# A nanobody against a bacterial GIY-YIG nuclease family protein

Target sequence: MLVEFFPIEDVDSRVTQKSPGVYLFSRDGRTVAYVGRADNDIRTQIKQLVCDDYGYPYCFFEYTSSAKDAYVKECEYYHKYVPSDNTHHPTPPPGTNWKCPVVGCPLP

Starting nanobody: EVQLVESGGGLVQPGGSLRLSCTASGMISDLFKMGWYRQAPGNQRELAATIFISGLTSYADSVKGRFTISRDKNTVYLQMNSLKPEDTAVYYCHLRQFGNSGGSTRYWGQGTQVTVSS

Modelled complex:
């Protein structure tokens, strides 16, 4: 299934809610290069990343109902797409005991 | 806690070359950029080169064409060619790491001296 990426120039019009969420970045608009999450405010976090010019012209995102759901989605996308630019498995927020939900994940 | 370990500085003649390296450890996020700042005596610290997780690079005008930044995982390298006396400075490895709760944290290496002397 292909991710429907949008140009980062459209972030302000597309990402309009302060919410937890998961996001994907792409160099070519087709291949997932990076997976991340926002625990509190995906709108502010993506905007900050775009303003810092991290070199990804394309973005995709989903709002989630909680930081836990964002972590779960981040794990699922991390395993699904095996993004070239992630060097570590997603880490849950400090003080939580959340675990990766993906069957076969080598992490506890 | 993030630690940055630098190496590769030294004394070199004008026109010479040096290669700096910096290894980051203890990082808790993959969303970061690394780079090199330099500070000559009596001057403000200035950005020399930056490399982003995406592979994008950026250079100060004063070093373009002579310096090349590259990255292998958590280690960043600065190849410095055609060195000039004006490049004499303490070179600091810099990392900016973004968390999942917003905001960023900046880390600095101890600095490594580069001296270009005729």
């Amino acid at each position: 299934m292909l991710v429907e990426f949008f140009p980062i120039e459209d972030v302000d019009s597309r990402v309009t809610q302060k919410s937890p969420g998961v996001y994907l970045f792409s160099r070519d608009g087709r291949t997932v290069a990076y997976v991340g999450r926002a625990d509190n405010d995906i709108r502010t976090q993506i905007k900050q990343l775009v303003c810092d010019d991290y070199g990804y012209p394309y973005c995709f995102f989903e709002y989630t109902s909680s930081a836990k759901d964002a972590y779960v989605k981040e794990c699922e996308y991390y395993h699904k797409y095996v993004p070239s630019d992630n060097t570590h498995h997603p880490t849950p927020p400090p003080g939580t005991n959340w675990k990766c939900p993906v069957v076969g994940c080598p992490l506890p | 806690e993030v630690q940055l370990v630098e190496s590769g500085g030294g004394l070199v003649q004008p026109g010479g070359s040096l290669r700096l390296s910096c290894t980051a450890s203890g990082m808790i996020s993959d969303l970061f950029k690394m780079g090199w700042y330099r500070q000559a005596p009596g001057n403000q610290r200035e950005l020399a080169a930056t490399i982003f997780i995406s592979g994008l690079t950026s250079y100060a005008d004063s070093v373009k064409g002579r310096f090349t930044i590259s990255r292998d995982k958590n280690t960043v390298y600065l190849q410095m060619n055609s060195l000039k006396p004006e490049d004499t400075a303490v070179y600091y490895c810099h990392l900016r790491q973004f968390g999942n709760s917003g905001g960023s944290t900046r880390y600095w290496g101890q600095g490594t001296q580069v001296t270009v002397s005729s």

The site on this GIY-YIG nuclease family protein includes strand residue Y34, helical L49 and D52, and loops carrying R27, D53 to Y56, and D85 to H88. All three of the nanobody's binding loops, CDR1 to CDR3, reach it. Numbering runs sequentially along each chain, without an antibody scheme, and mutations always belong to the binder.

Every structure and effect on binding here is a computed estimate, not a measurement. Each trial modifies the current lead, initially the starting nanobody.

## CDR3 and CDR1

Problem 1. Binder R96 forms a salt bridge with target D52, and binder F98 lies against target Q48, L49, D52 and Y54. What does R96->D + F98->L do?

Solution. The rank is essentially unchanged, so the starting design stays. D96 loses the bridge, L98 meets target Q45, Q48 and L49, and binder G99 gains a backbone hydrogen bond to target Q45. Losses and gains may cancel.

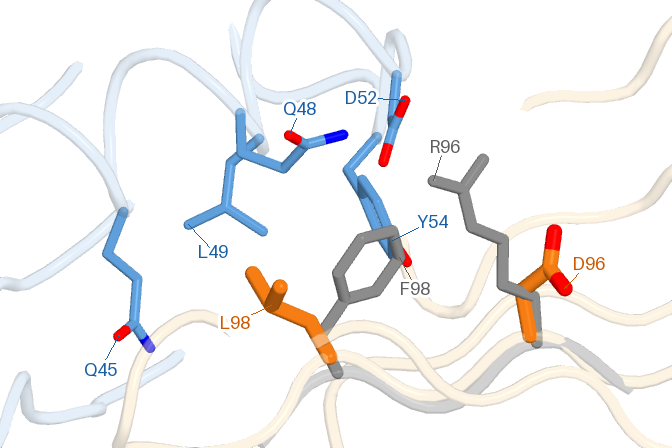
R96->D + F98->L near target L49, D52 and Y54, with old side chains gray, new ones orange and target residues blue. Throughout, dashed lines are the polar contacts of just the one model drawn; the text counts only contacts that most of the models share.

Problem 2. In CDR1, I28 grazes target T91, and D30 grazes target Y34 and H88. How does I28->W + D30->I fare?

Solution. It ranks lower, with no reliable placement on the target. Such faint original contacts do not explain why.

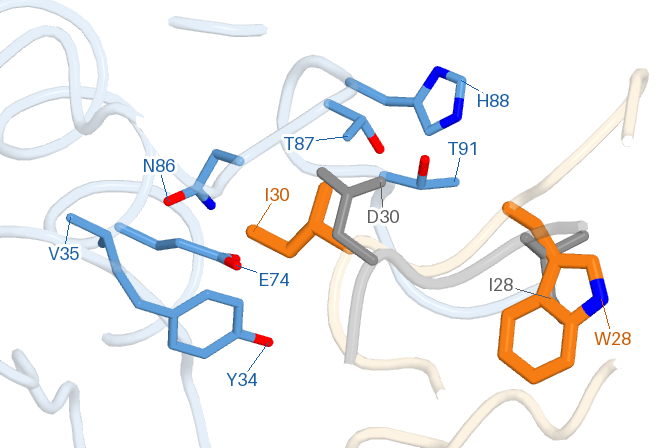
I28->W + D30->I near target Y34, H88 and T91.

Problem 3. Binder N100 touches target R37 and pairs backbones with target D39, while binder F98 covers the patch around target L49. What follows from F98->L + N100->L?

Solution. This is a far better predicted binder and becomes the current lead. L98 keeps target L49, L100 has no consistent partner, and the nanobody shifts. Binder L31 gives up target L49 and its hydrogen bond to Y34 but gains Y56, while binder K33 engages target D53. The benefit probably comes from the new pose, though neither mutation can claim it alone.

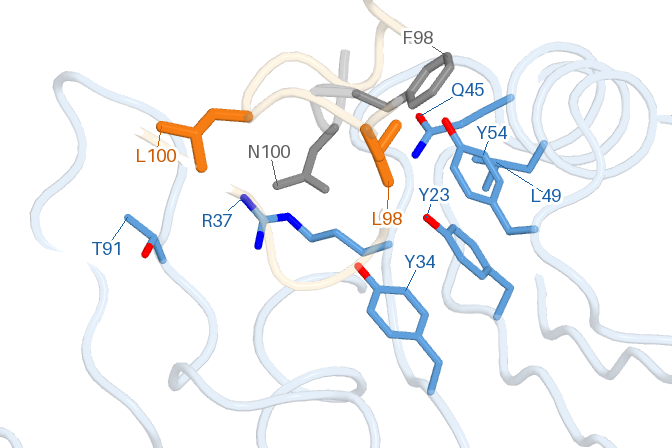
F98->L + N100->L near target Y34, R37 and L49.

## The target's R27 and H88 loops

Problem 4. In CDR2, S54 rests against target R27; in CDR3, L98 rests against target L49. Where does S54->E + L98->F rank?

Solution. Far lower, without a dependable pose. Glutamate should complement arginine, so the returning phenylalanine, perhaps too bulky for this pose, is a suspect.

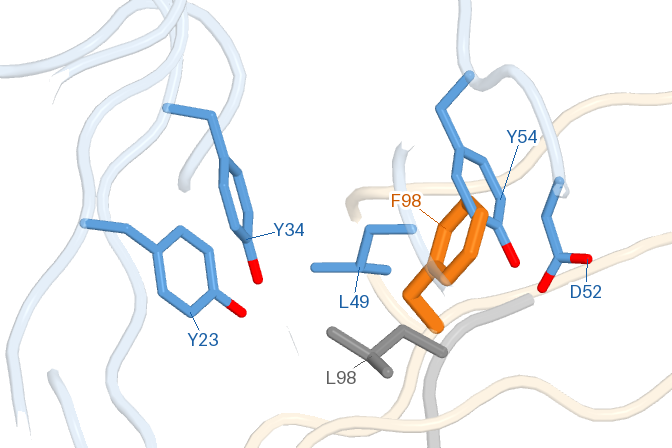
L98->F overlaid on the earlier pose, near target Y34, L49 and Y54.

Problem 5. Binder D30 now lies along target N86 to H88, hydrogen bonding to the side chains and backbones of T87 and H88. Binder L31 sits against target Y34, Y54 and Y56. What about D30->N + L31->M?

Solution. The pair is predicted to destabilize the complex greatly, and no convincing pose emerges. Both changes look mild, but asparagine replaces an acceptor oxygen with a donor, and methionine may fit the tyrosines less snugly.

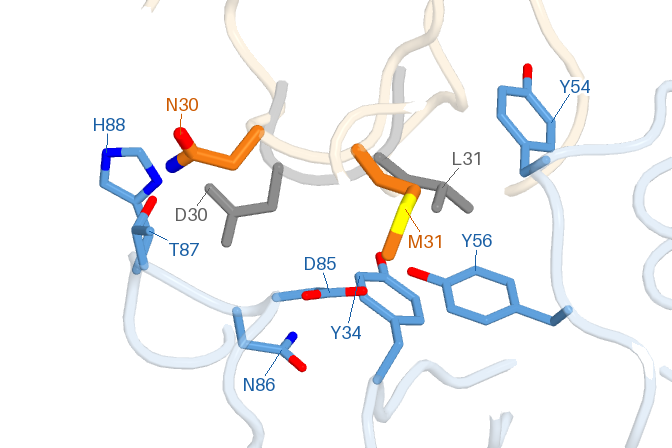
D30->N + L31->M overlaid on the earlier pose, near target Y34, Y56, T87 and H88.

Problem 6. Binder D30 bonds to the target's H88 loop, and S104 in CDR3 hydrogen bonds to target D52 and Y54. What does D30->H + S104->W do?

Solution. It gives a much poorer predicted binder whose position is uncertain. Rings replace two small polar groups, plausibly disrupting both sets of hydrogen bonds.

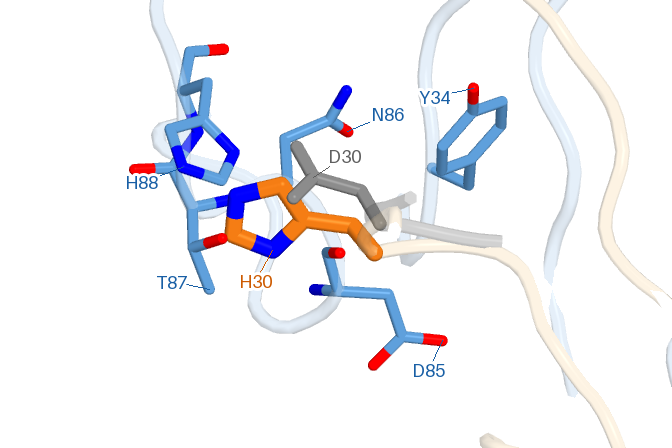
D30->H overlaid on the earlier pose, near target N86, T87 and H88.

Problem 7. In CDR2, I53 touches target D85, while binder S104 bonds to target D52 and Y54. How does I53->S + S104->W compare?

Solution. It ranks far lower and cannot be placed reliably. Tryptophan at 104 recurs from the previous trial, suggesting crowding, although losing isoleucine's packing could also matter.

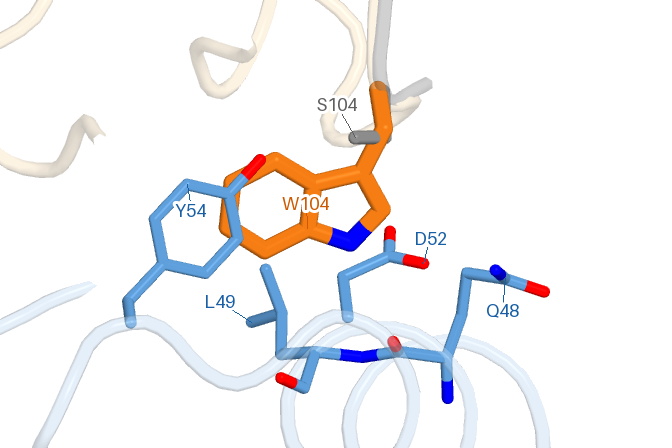
S104->W overlaid on the earlier pose, near target L49, D52 and Y54.

Problem 8. Binder D30 holds target T87 and H88, and binder S54 touches target R27. What comes of D30->Y + S54->W?

Solution. Predicted binding is poorer. W54 spreads over target R27, G55 and Y56, but Y30 merely leans on target H88, and binder K33 leaves target Y54. The extra surface apparently cannot repay the lost hydrogen bonds.

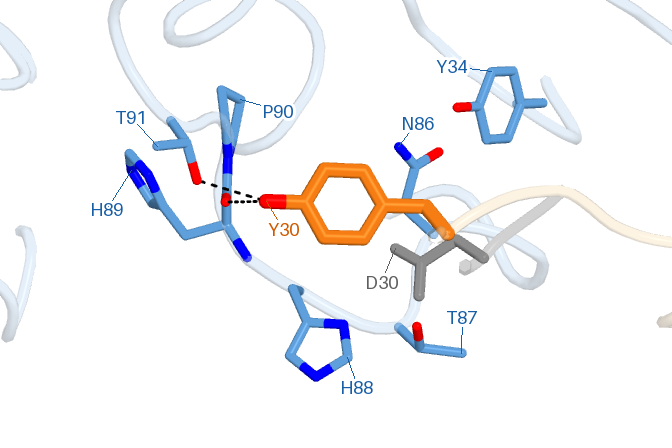
D30->Y near target Y34, T87 and H88.

## The target's tyrosines

Problem 9. In CDR2, F52 covers target D53, Y54 and G55, while binder L98 contacts target L49. What is the effect of F52->W + L98->F?

Solution. The design ranks lower. W52 hydrogen bonds to the backbones of target D52 and D53, and F98 adds target Q48. However, the pose moves: binder L31 trades target Y54 and Y56 for Y23 and a backbone bond to Y34. The larger rings may displace a better arrangement.

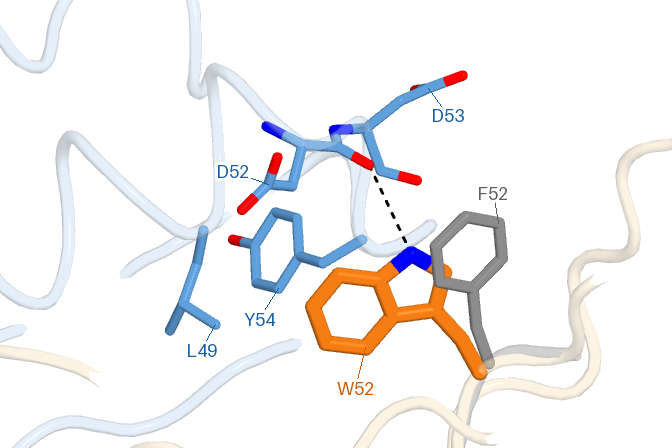
F52->W near target D52, D53 and Y54, with the old binder overlaid on the new pose.

Problem 10. Binder L31 nestles among target Y34, Y54 and Y56, and binder S54 borders target R27. How does L31->E + S54->Y fare?

Solution. It is predicted to destabilize the complex severely, leaving no trustworthy pose. A carboxylate among aromatic rings probably pays heavily for shedding water, and tyrosine's bulk may add to the cost.

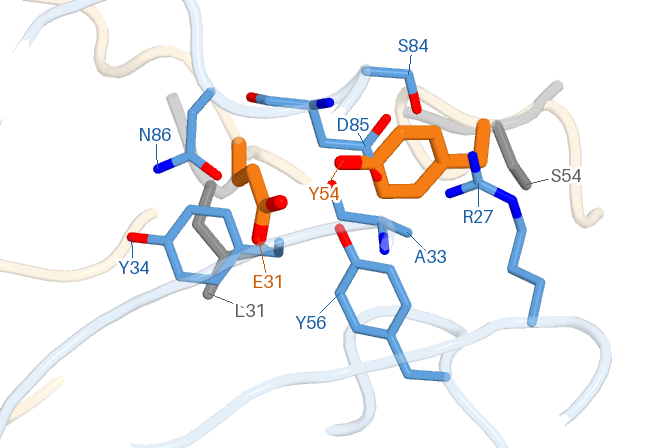
L31->E + S54->Y overlaid on the earlier pose, near target R27, Y34 and Y56.

Problem 11. In CDR1, F32 only brushes target Y54; in CDR2, L56 has no regular partner. What does F32->S + L56->K bring?

Solution. A poorer predicted binder. K56 forms a salt bridge with target D53, but binder K33 loses its bond to that residue's backbone, and binder D30 and L31 lose packing on target H88 and Y56 respectively. Phenylalanine may support CDR1's shape from within.

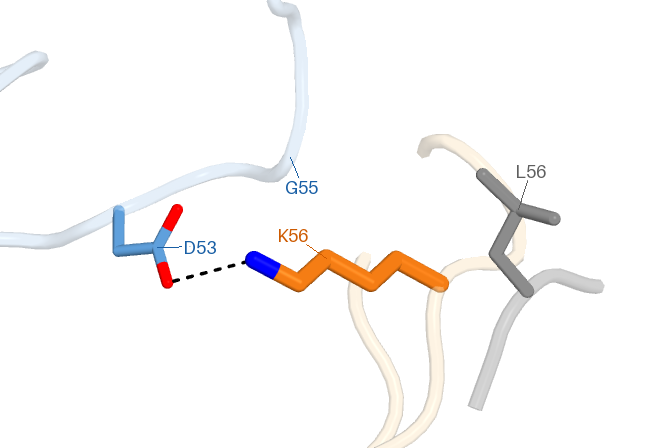
L56->K near target D53 and G55.

Problem 12. Binder L31 contacts the target's tyrosines, and binder R96 bridges to target D52 while touching Y54. Where does L31->R + R96->E rank?

Solution. Far below the current lead, with no settled pose. It puts charge in the aromatic patch and an acid beside target D52. Since an acid at 96 is tolerated in trial 1, albeit before the pose shift, position 31 may be the larger problem.

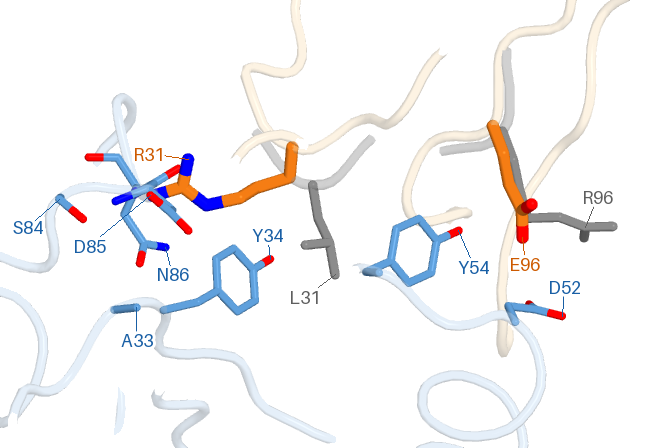
L31->R + R96->E overlaid on the earlier pose, near target Y34, D52 and Y54.

## The charged rim and target Y54

Problem 13. Binder S54 touches target R27, while R106 in CDR3 makes no lasting contact. What happens with S54->E + R106->D?

Solution. The pair ranks higher and becomes the current lead. E54 lies against target R27, though near the like-charged D85, and D106 remains unengaged. Binder R96 and Q97 gain hydrogen bonds to target D52 and Y54 respectively, and binder L98 reaches target Y34. Charge complementarity and a reseated CDR3 may both help. The result also strengthens the suspicion of F98 in trial 4.

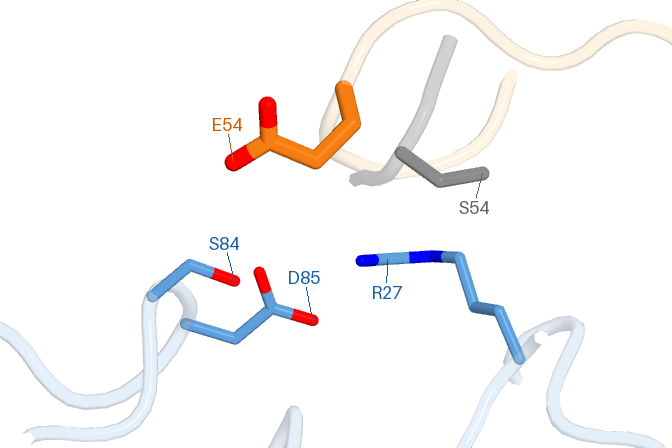
S54->E near target R27, S84 and D85.

Problem 14. Binder F32 skims target Y54, to which binder Q97 makes a backbone hydrogen bond. How does F32->I + Q97->E do?

Solution. It is a far poorer predicted binder, lacking a credible pose. Neither side chain makes much target contact, so altered loop shape is a possible, unproven cause.

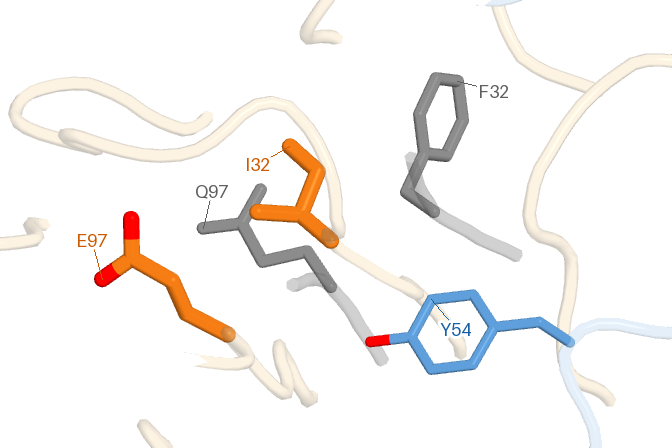
F32->I + Q97->E beside target Y54.

Problem 15. Binder E54 sits by target R27 and D85, and binder S104 bonds to target D52 and Y54. What follows from E54->Q + S104->A?

Solution. The rank drops sharply and the placement becomes unreliable. Glutamine removes the charge facing target R27, and alanine removes a hydroxyl. An earlier lead manages with neutral serine at 54, so the hydroxyl at 104 may matter more.

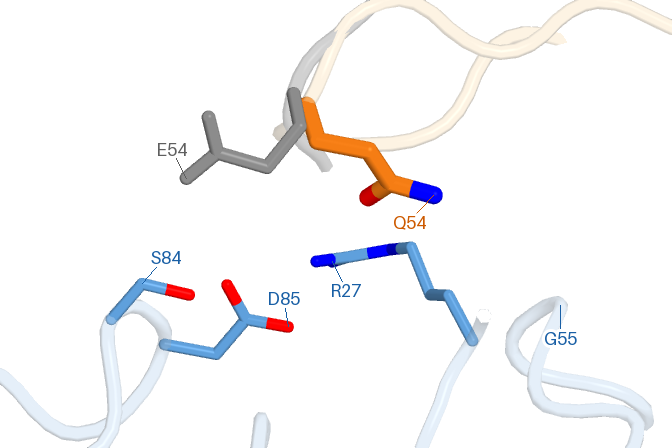
E54->Q overlaid on the earlier pose, near target R27 and D85.

Problem 16. In CDR2, S58 has no consistent contact. Binder R96 touches target Y54 and holds target D52 by a salt bridge and a bond to its backbone. What does S58->K + R96->K do?

Solution. It is predicted to stabilize the complex and becomes the current lead. K58 forms a salt bridge with target D53, while K96 keeps its bridge and packing but not the backbone bond. Giving each aspartate a lysine partner plausibly explains the gain.

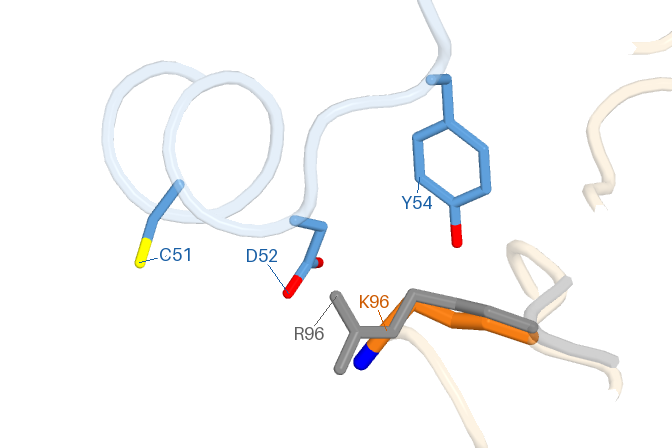
R96->K near target C51, D52 and Y54.

Problem 17. Binder F32 hardly meets target Y54, while binder L98 touches target Y34 and L49 and makes a backbone bond to Y54. How does F32->Y + L98->F compare?

Solution. It ranks much lower, with no clear pose. Every return to F98 so far accompanies a decline, suggesting that leucine fits better, though the change is never made alone.

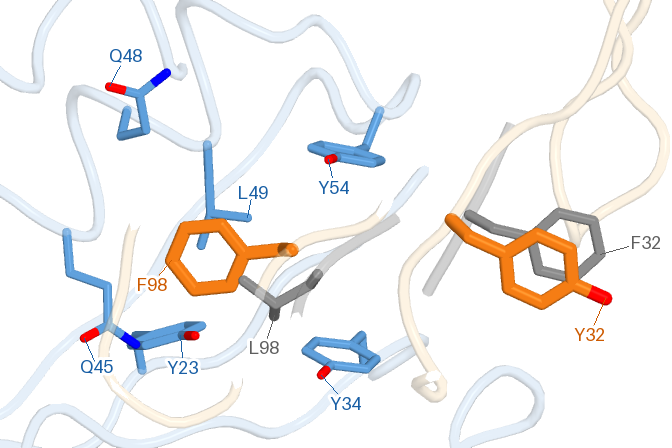
F32->Y + L98->F near target Y34, L49 and Y54.

Problem 18. Binder K58 pairs with target D53, and binder Q97 now only grazes target Y54. What about K58->T + Q97->V?

Solution. Predicted binding is far poorer, and the nanobody has no secure placement. Threonine cannot make the salt bridge, and branched valine may distort CDR3.

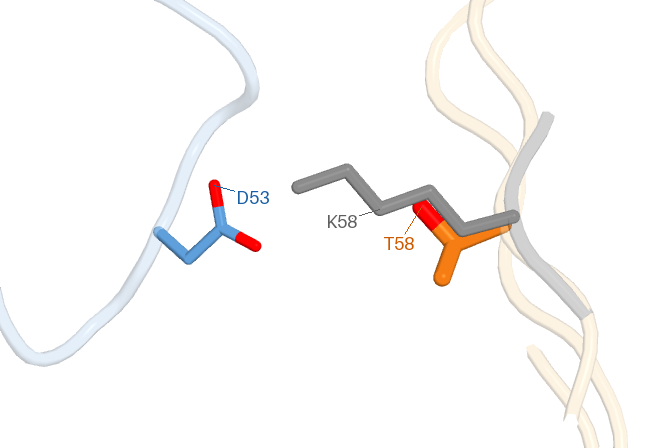
K58->T overlaid on the earlier pose, beside target D53.

Problem 19. Binder F32 lightly touches target Y54, and binder K96 bridges to target D52. Where does F32->Y + K96->R land?

Solution. It ranks lower. R96 keeps the bridge and regains its bond to target D52's backbone, while Y32 still barely reaches the target. These contacts do not explain the decline, but every replacement of F32 has accompanied one.

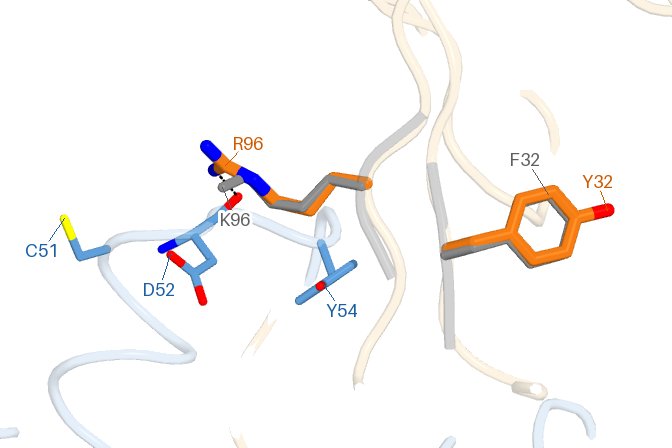
F32->Y + K96->R near target D52 and Y54.

## The whole interface

The best design is the lead from trial 16, carrying S54->E + S58->K + R96->K + F98->L + N100->L + R106->D. It ranks far above the start, and its predicted interface is moderately confident.

Final nanobody: EVQLVESGGGLVQPGGSLRLSCTASGMISDLFKMGWYRQAPGNQRELAATIFIEGLTKYADSVKGRFTISRDKNTVYLQMNSLKPEDTAVYYCHLKQLGLSGGSTDYWGQGTQVTVSS

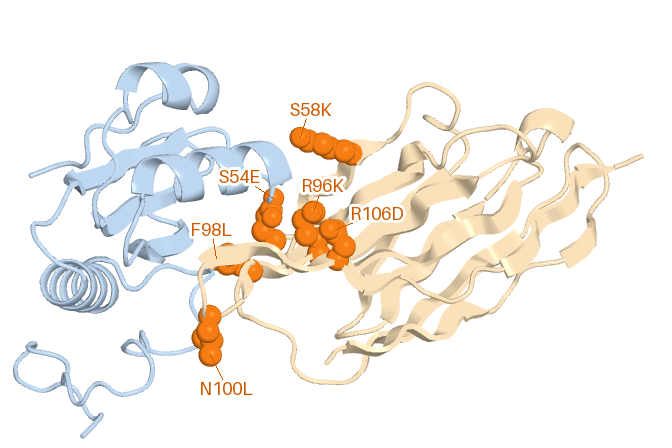
The final complex, with the target pale blue, the binder pale orange and side chains that differ from the start as orange spheres.

The predictions favor a hydrophobic center: binder L31 against target Y34, Y54 and Y56, binder F52 over target D53 to G55, and binder L98 against target Y34 and L49. Around it they favor matched charges, with binder E54, K58 and K96 forming salt bridges to target R27, D53 and D52 respectively. Binder K33 bonds to the backbones of those two aspartates. Small polar side chains complete the interface, binder D30 at target T87 and H88, and binder S104 at target D52 and Y54.

Because mutations come in pairs, individual preferences remain inferences. The predictions argue against charge at binder position 31, larger rings at 52 or 98, aromatics at 54, and replacing D30 or S104. They also favor keeping binder F32 and Q97, although those side chains scarcely touch the target.